The starting design was a 125-residue nanobody (VHH) against a DUF1292 domain-containing protein from Clostridiaceae. All structures and changes in binding described here were computed, and none was measured in the lab.

Target sequence: MKDKIYSFRNENGDLLSYIVKEQLSVNSNDYIIMTPEKNKSKIEVYKYNYDEDNEALELVDDEKTIKMLKTISKVM

Starting design: QVQLQESGGGLVQPGGSLRLSCAASGFTIDNYIMGWFRQAPGKEREFVAASILILDITNYADSVKGRFTISTDNAKNTVYLQMNSLNSGDTAVYYCAAGEPLSPRRLRWSDLDYWGQGTQVTVSS

Backbone model:
Amino acid sequence: MKDKIYSFRNENGDLLSYIVKEQLSVNSNDYIIMTPEKNKSKIEVYKYNYDEDNEALELVDDEKTIKMLKTISKVM
Amino acid sequence: QVQLQESGGGLVQPGGSLRLSCAASGFTIDNYIMGWFRQAPGKEREFVAASILILDITNYADSVKGRFTISTDNAKNTVYLQMNSLNSGDTAVYYCAAGEPLSPRRLRWSDLDYWGQGTQVTVSS
């Protein structure tokens, strides 16, 4: 089974690739749990935010949210 | 060379349906943000629907929720907009647009890189 790879360019134009490990929807919030392809021991959580003008994928570093997600996640 | 070509527009009666197609070339749609927008005469272009295909995330404008469905055929590198229960407020030129994947920062609709030429949808009374 092939890994799902999400790739994007940073401010310097470098291509960064992440392995998508899990996607969770909790209280109408969408979270994507990913690990850098170059450092598979590291787990990063992103929150998908949107409105009709904007979409964003923002790194989650809030301790309350991380603790909550750990109770639900299969990969954290 | 990146190109987006819309098709499937036309004249339809109220309550009718249409399926718009957006054939993409020069890139593979699965790792892109693909979206549909529309512009009625004398109005600003407005968001209709968008999807981050690799993440299976899809969003719709409130005015079309439950009536319109975005979908894909990866083998044809094509995005569709199924439009049901059409009414006169849906009359517009519909545009397909594409953007490179989101960075860890906000993407604005003005930041989408590629736009098609548009296809006319007219809902006659």

Numbering runs sequentially along each chain, without an antibody scheme. The binder sat on a surface made mostly of strands. In CDR2, Ile54 and Leu55 lay against target Tyr6, while Ile52 and Ile57 met target Tyr48. CDR3 stretched from target Tyr6 and Phe8 to the acidic stretch around target Asp53 and Glu55. Each mutant was made from the best design so far, called the parent.

## Mutant 1: P104A

Introduced into the binder, P104A left predicted affinity about the same and was not kept. In CDR3, Pro104 had rested on target Phe8 and Tyr46. Alanine, which has the backbone NH that proline lacks, instead made a main-chain hydrogen bond with target Leu57, apparently an even trade.

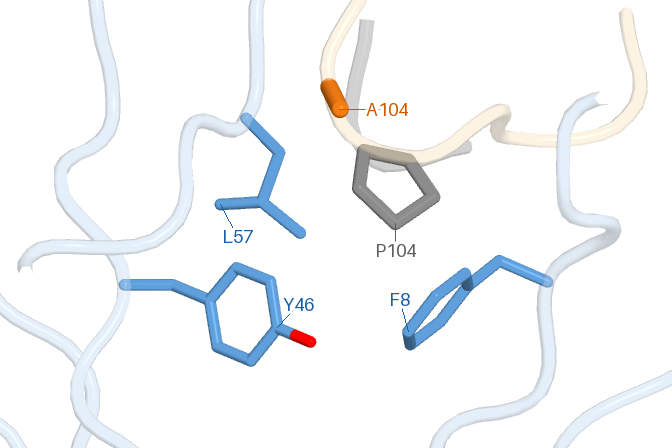
P104A, with the old side chain in gray, the new one in orange, and target Phe8, Tyr46 and Leu57 in blue. In every panel, a dashed line is a polar contact in that particular model; the description keeps to bonds found in a majority of the models.

## Mutant 2: L107R and W109R

With L107R and W109R in place, the binder was predicted to bind far more tightly, and it became the parent. Both CDR3 positions kept their backbone bonds, 107 to target Glu55 and 109 to target Asp53, and both arginines formed salt bridges with Glu55. Positive charge probably suited this acidic patch, though neither mutation was tested alone.

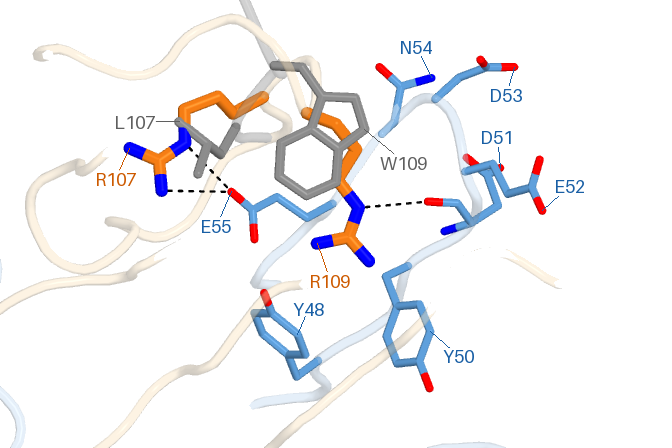
L107R and W109R beside the target stretch from Tyr50 to Glu55.

## Mutant 3: R106P and R107V

The mutant carrying R106P and R107V was much like the parent in predicted binding and was set aside. Binder position 106 shifted from target Asn54 to Ala56. Val107 kept the backbone bond to target Glu55 without the salt bridge, a loss that new contacts elsewhere may have offset.

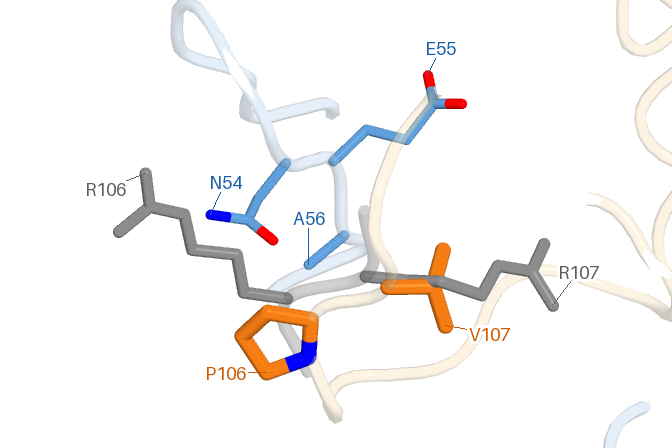
R106P and R107V with target Asn54, Glu55 and Ala56.

## Mutant 4: I54N and L102R

Together, I54N and L102R were predicted to be affinity-reducing, so the parent stood. Asn54 traded contact with target Lys4 and Tyr6 for a hydrogen bond to the backbone of target Ile5. Leu102 had nestled against target Tyr48 and Leu57, among others, whereas arginine only grazed the surface. Lost packing at either position could have been responsible.

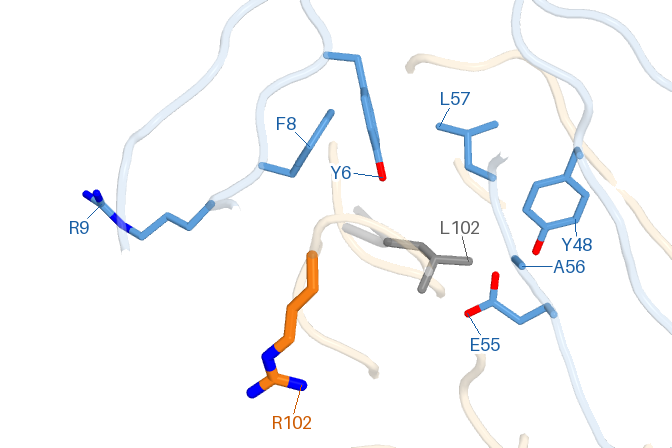
L102R among target Tyr6, Phe8, Arg9, Tyr48 and Leu57.

## Mutant 5: L102R and P104G

Introducing L102R and P104G improved predicted affinity, and both were carried forward. Arg102 again gave up leucine's contacts, while Gly104 left target Phe8 and Tyr46 to bond with the backbone of target Leu57. Alanine had made that bond without benefit, so glycine's flexibility or its pairing with Arg102 may have mattered.

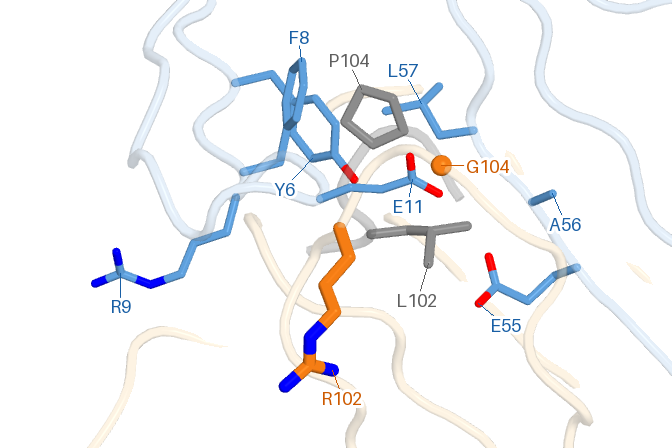
L102R and P104G near target Tyr6, Phe8, Arg9 and Leu57.

## Mutant 6: D56F and R107F

Once D56F and R107F were made, the modelled binder held the target far more loosely, and both were dropped. In CDR2, Phe56 leaned on target Gln23, which aspartate had hardly reached, but binder Leu55 lost its hydrogen bond to that residue. Phe107 lay against target Glu55 with no salt bridge. Either lost polar contact could have contributed.

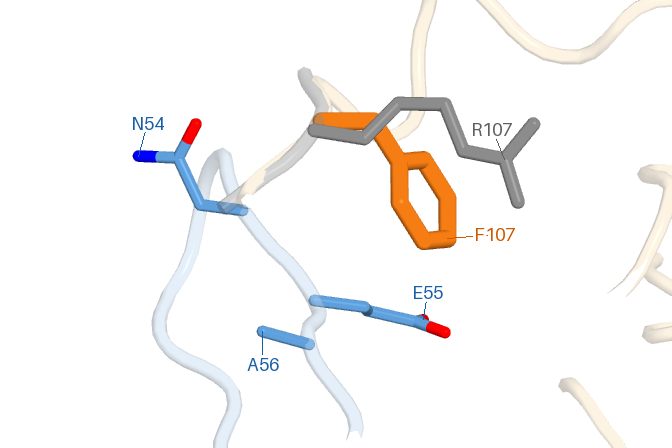
R107F beside target Asn54, Glu55 and Ala56.

## Mutant 7: I52P

The I52P mutant was a stronger predicted binder than the parent and replaced it. Proline stayed against target Tyr48 but let go of target Tyr6. Farther off, binder Glu100 and Arg106 gained salt bridges with target Arg9 and Asp51, respectively. A stiffer CDR2 may have seated the whole binder differently.

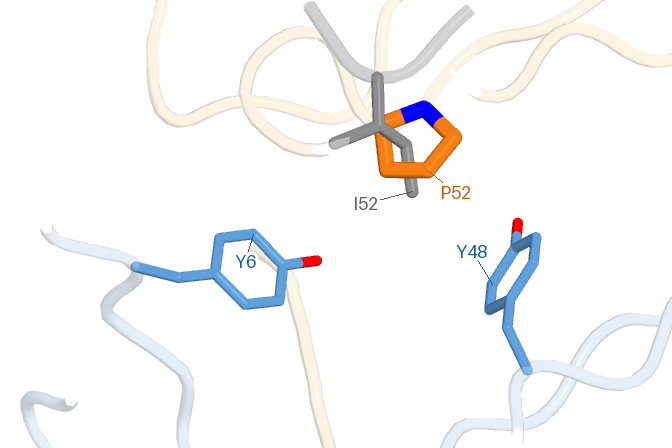
I52P with target Tyr6 and Tyr48.

## Mutant 8: R107K

R107K was computed to be affinity-reducing and was discarded. Arg107 had bonded backbone to backbone with target Glu55, whereas lysine only brushed target Asp53 and Asn54. Since the charge was unchanged, a positive side chain alone did not seem enough to hold this part of CDR3 in place.

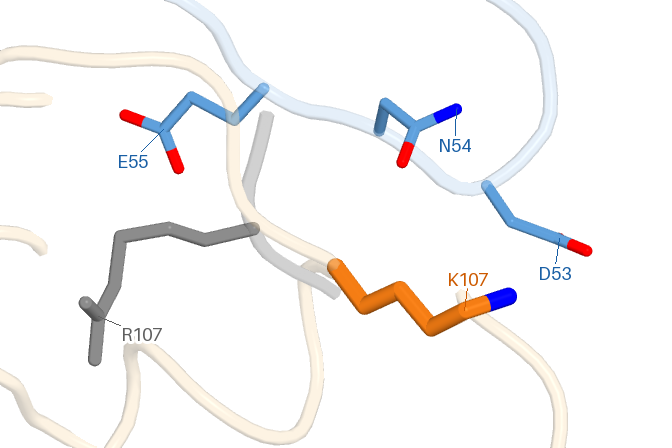
R107K near target Asp53, Asn54 and Glu55.

## Mutant 9: I54K and R105V

Introduced together, I54K and R105V raised predicted affinity and were kept. Lys54 preserved isoleucine's contacts with target Lys4, Ile5 and Tyr6 and added hydrogen bonds to the first two. In CDR3, Val105 gave up arginine's salt bridge with target Glu11 and made little contact. The new bonds are a plausible cause, but the two mutations were not separated.

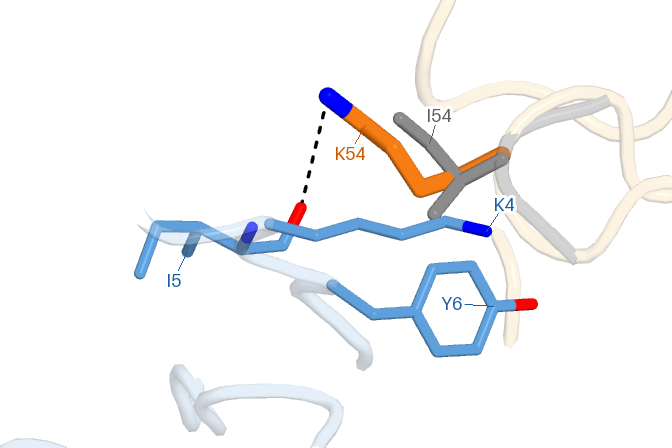
I54K alongside target Lys4, Ile5 and Tyr6.

## Mutant 10: L55T and R102V

With L55T and R102V, the binder was expected to bind more loosely, and neither was retained. The shorter, more polar Thr55 still touched target Tyr6 but lost leucine's contact with target Ile32 and its backbone bond to target Gln23. Binder position 102 made only glancing contact either way, which suggests that the cost lay at 55.

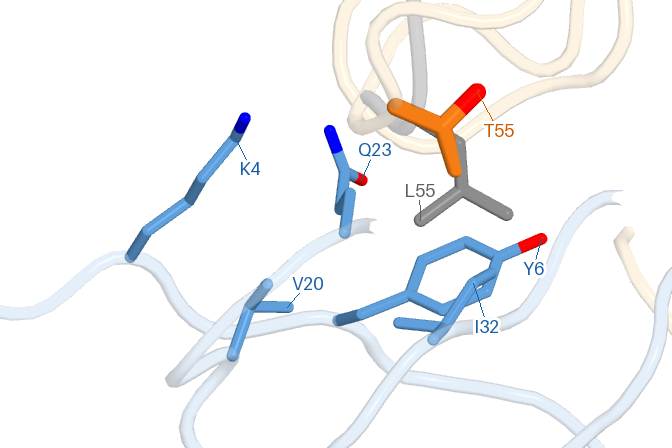
L55T among target Tyr6, Gln23 and Ile32.

## Mutant 11: I57K and N59L

The mutant with I57K and N59L was a weaker predicted binder than the parent, which stayed. Ile57 had spanned target Asp30, Tyr48 and Tyr50. Lysine formed a salt bridge with that aspartate but left Tyr48, while binder Leu59 touched target Tyr50 as asparagine had. The new charge pair may not have repaid the lost packing.

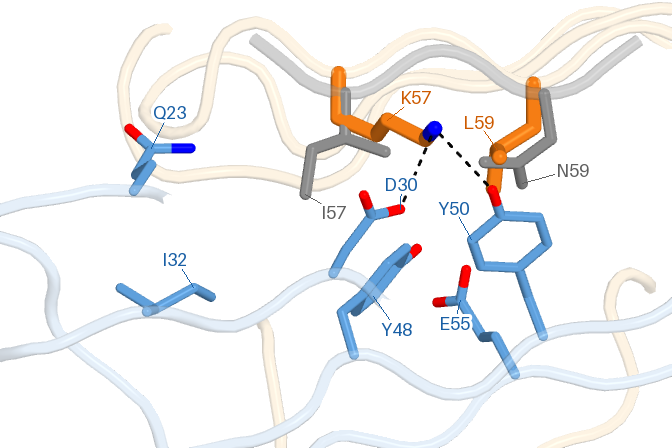
I57K and N59L facing target Asp30, Tyr48 and Tyr50.

## Mutant 12: G104E and R107Q

The G104E and R107Q pair was modelled as affinity-reducing and was not kept. Both positions held their backbone bonds, and Glu104 added contacts with target Glu11, Glu58 and Leu59. That put an acid between two others, while Gln107 lost the salt bridge to target Glu55, so a poorer charge match was a likely cause.

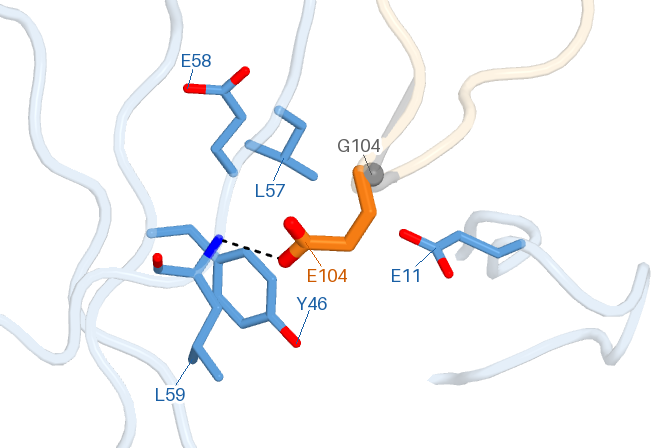
G104E near target Glu11, Leu57, Glu58 and Leu59.

## Mutant 13: S103A

Introducing S103A roughly conserved predicted affinity, and the parent was unchanged. Like serine, alanine in this CDR3 position sat against target Phe8 and Leu57 and paired with the backbone of target Arg9. The hydroxyl appeared dispensable.

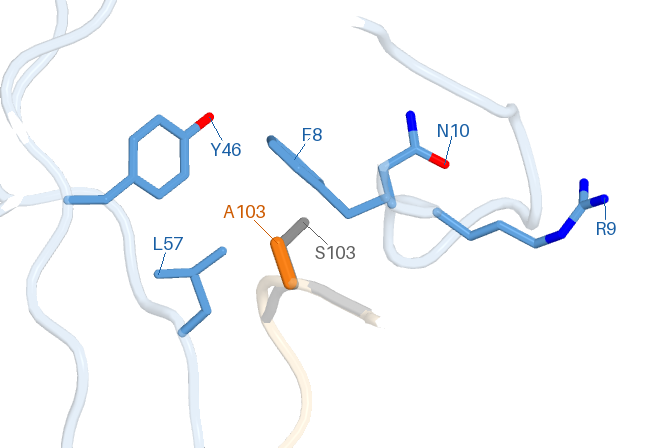
S103A with target Phe8, Arg9 and Leu57.

## Mutant 14: T58P

Once T58P was made, the binder was predicted to bind more tightly, and it became the parent. Neither threonine nor proline touched the target consistently, so contacts did not explain the gain. Proline may have steadied CDR2 between binder Ile57 and Asn59.

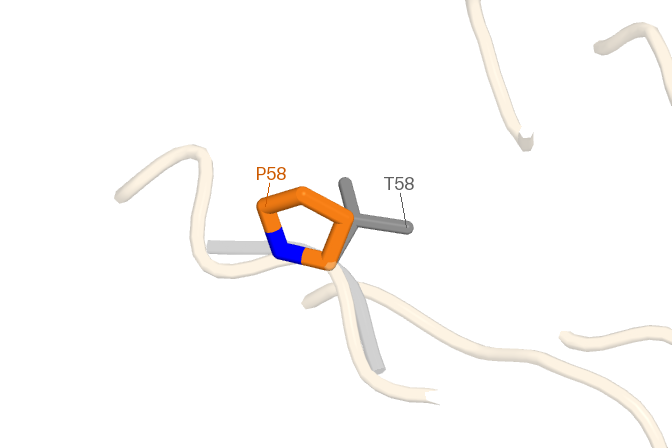
T58P, with no target residue near enough to be drawn.

## Mutant 15: I57E

The I57E mutant was a far weaker predicted binder than the parent and was rejected. Glutamate kept none of isoleucine's contacts with target Asp30, Tyr48 and Tyr50. It was probably both repelled by the aspartate and poorly suited to covering the aromatic rings.

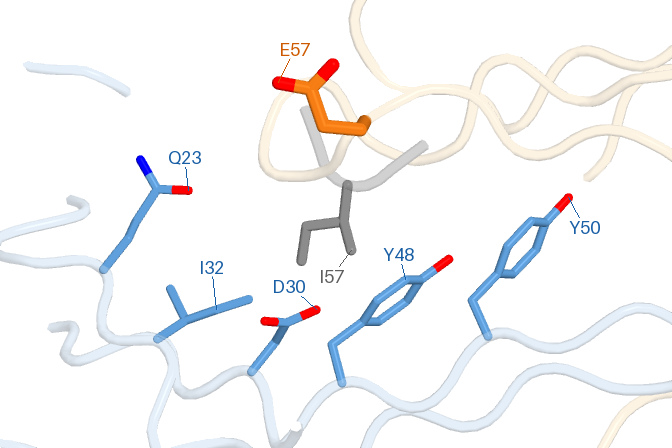
I57E with target Asp30, Tyr48 and Tyr50.

## Mutant 16: N59K and P101Q

In combination, N59K and P101Q were predicted to be strongly affinity-reducing and were dropped. Lys59 stayed on target Tyr50 and added a salt bridge with target Asp30. In CDR3, Gln101 gained a hydrogen bond to target Tyr6 but lost proline's backbone pairing with target Arg9. A change in loop shape may have outweighed the added contacts.

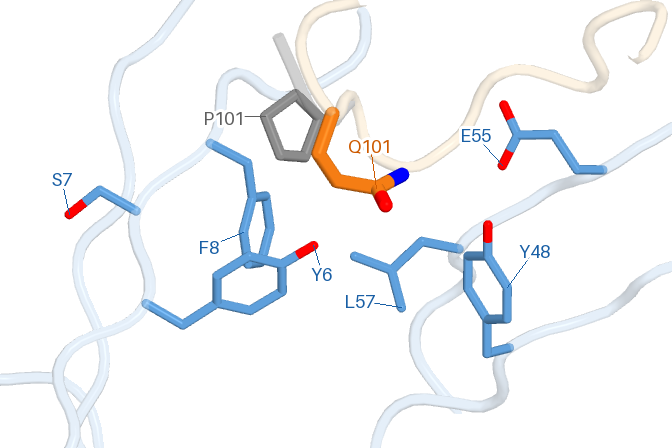
P101Q among target Tyr6, Phe8 and Leu57.

## Mutant 17: K54Y

Introduced alone, K54Y compromised predicted affinity, so lysine stayed. Tyrosine made the same kinds of contact with target Lys4, Ile5 and Tyr6. Binder Asn31 no longer rested on target Ser7, but otherwise the contacts offered no explanation.

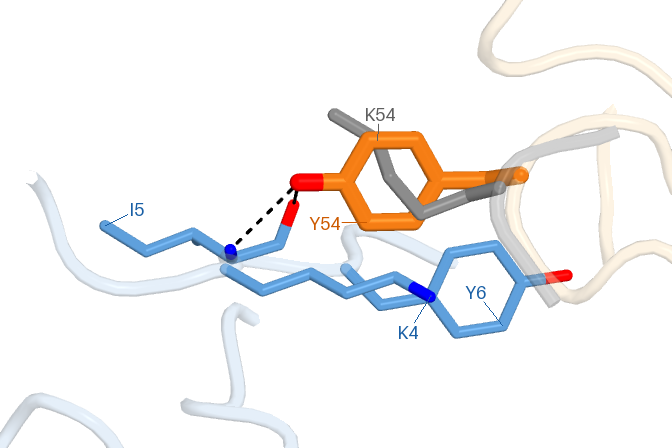
K54Y alongside target Lys4, Ile5 and Tyr6.

## Mutant 18: N59G and R102L

With N59G and R102L, predicted binding was far looser, and the pair was discarded. In the parent, Asn59 had lain on target Tyr50, and Arg102 had skimmed target Phe8, Arg9 and Leu57. The mutant could not be placed reliably on the target, leaving its contacts and the cause of the loss unknown.

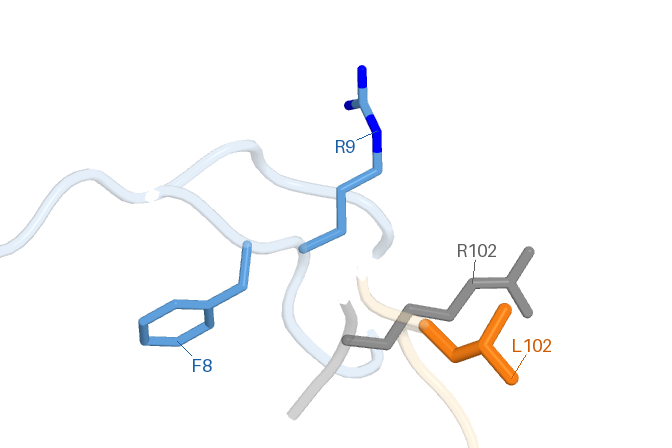
R102L, laid onto the parent's pose, with target Phe8 and Arg9.

## The final design

The best design was mutant 14, which carried I52P, I54K, T58P, L102R, P104G, R105V, L107R and W109R. It was predicted to bind far better than the starting design, and its interface was modelled with confidence.

Final sequence: QVQLQESGGGLVQPGGSLRLSCAASGFTIDNYIMGWFRQAPGKEREFVAASPLKLDIPNYADSVKGRFTISTDNAKNTVYLQMNSLNSGDTAVYYCAAGEPRSGVRRRRSDLDYWGQGTQVTVSS

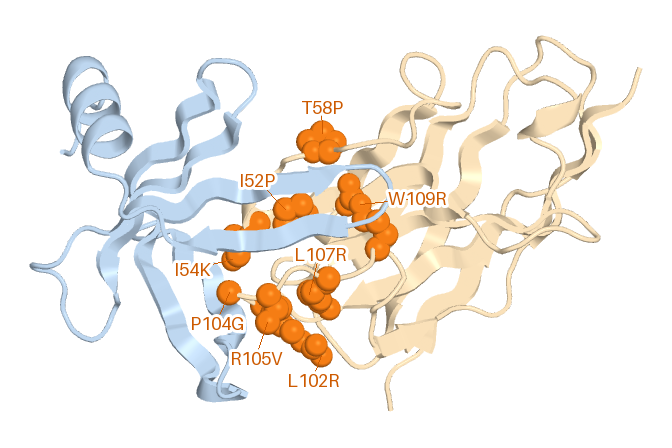
The final complex, with the target in pale blue, the binder in pale orange and the side chains that differ from the start as orange spheres.

## What the target wants

In CDR2, the predictions favored hydrophobic side chains at 55 and 57, with leucine over target Tyr6 and Ile32 and isoleucine over target Tyr48 and Tyr50. Prolines at binder positions 52 and 58 each helped as single mutations, and lysine did better than tyrosine at 54.

In CDR3, they favored a loop that bonded to the target's backbone, with Pro101 and a small residue at 103 meeting target Arg9, and Gly104 meeting target Leu57. Arginines at 107 and 109, facing the acidic stretch around target Glu55, together gave the largest predicted gain, although valine at 107 was tolerated alongside Pro106.

The predictions argued against charge at binder position 57, especially negative charge, and against lysine at 107. Paired mutations also cast doubt on threonine at 55, glutamine at 101 and an acid at 104. A new salt bridge did not ensure a predicted gain when packing or a backbone bond was lost with it.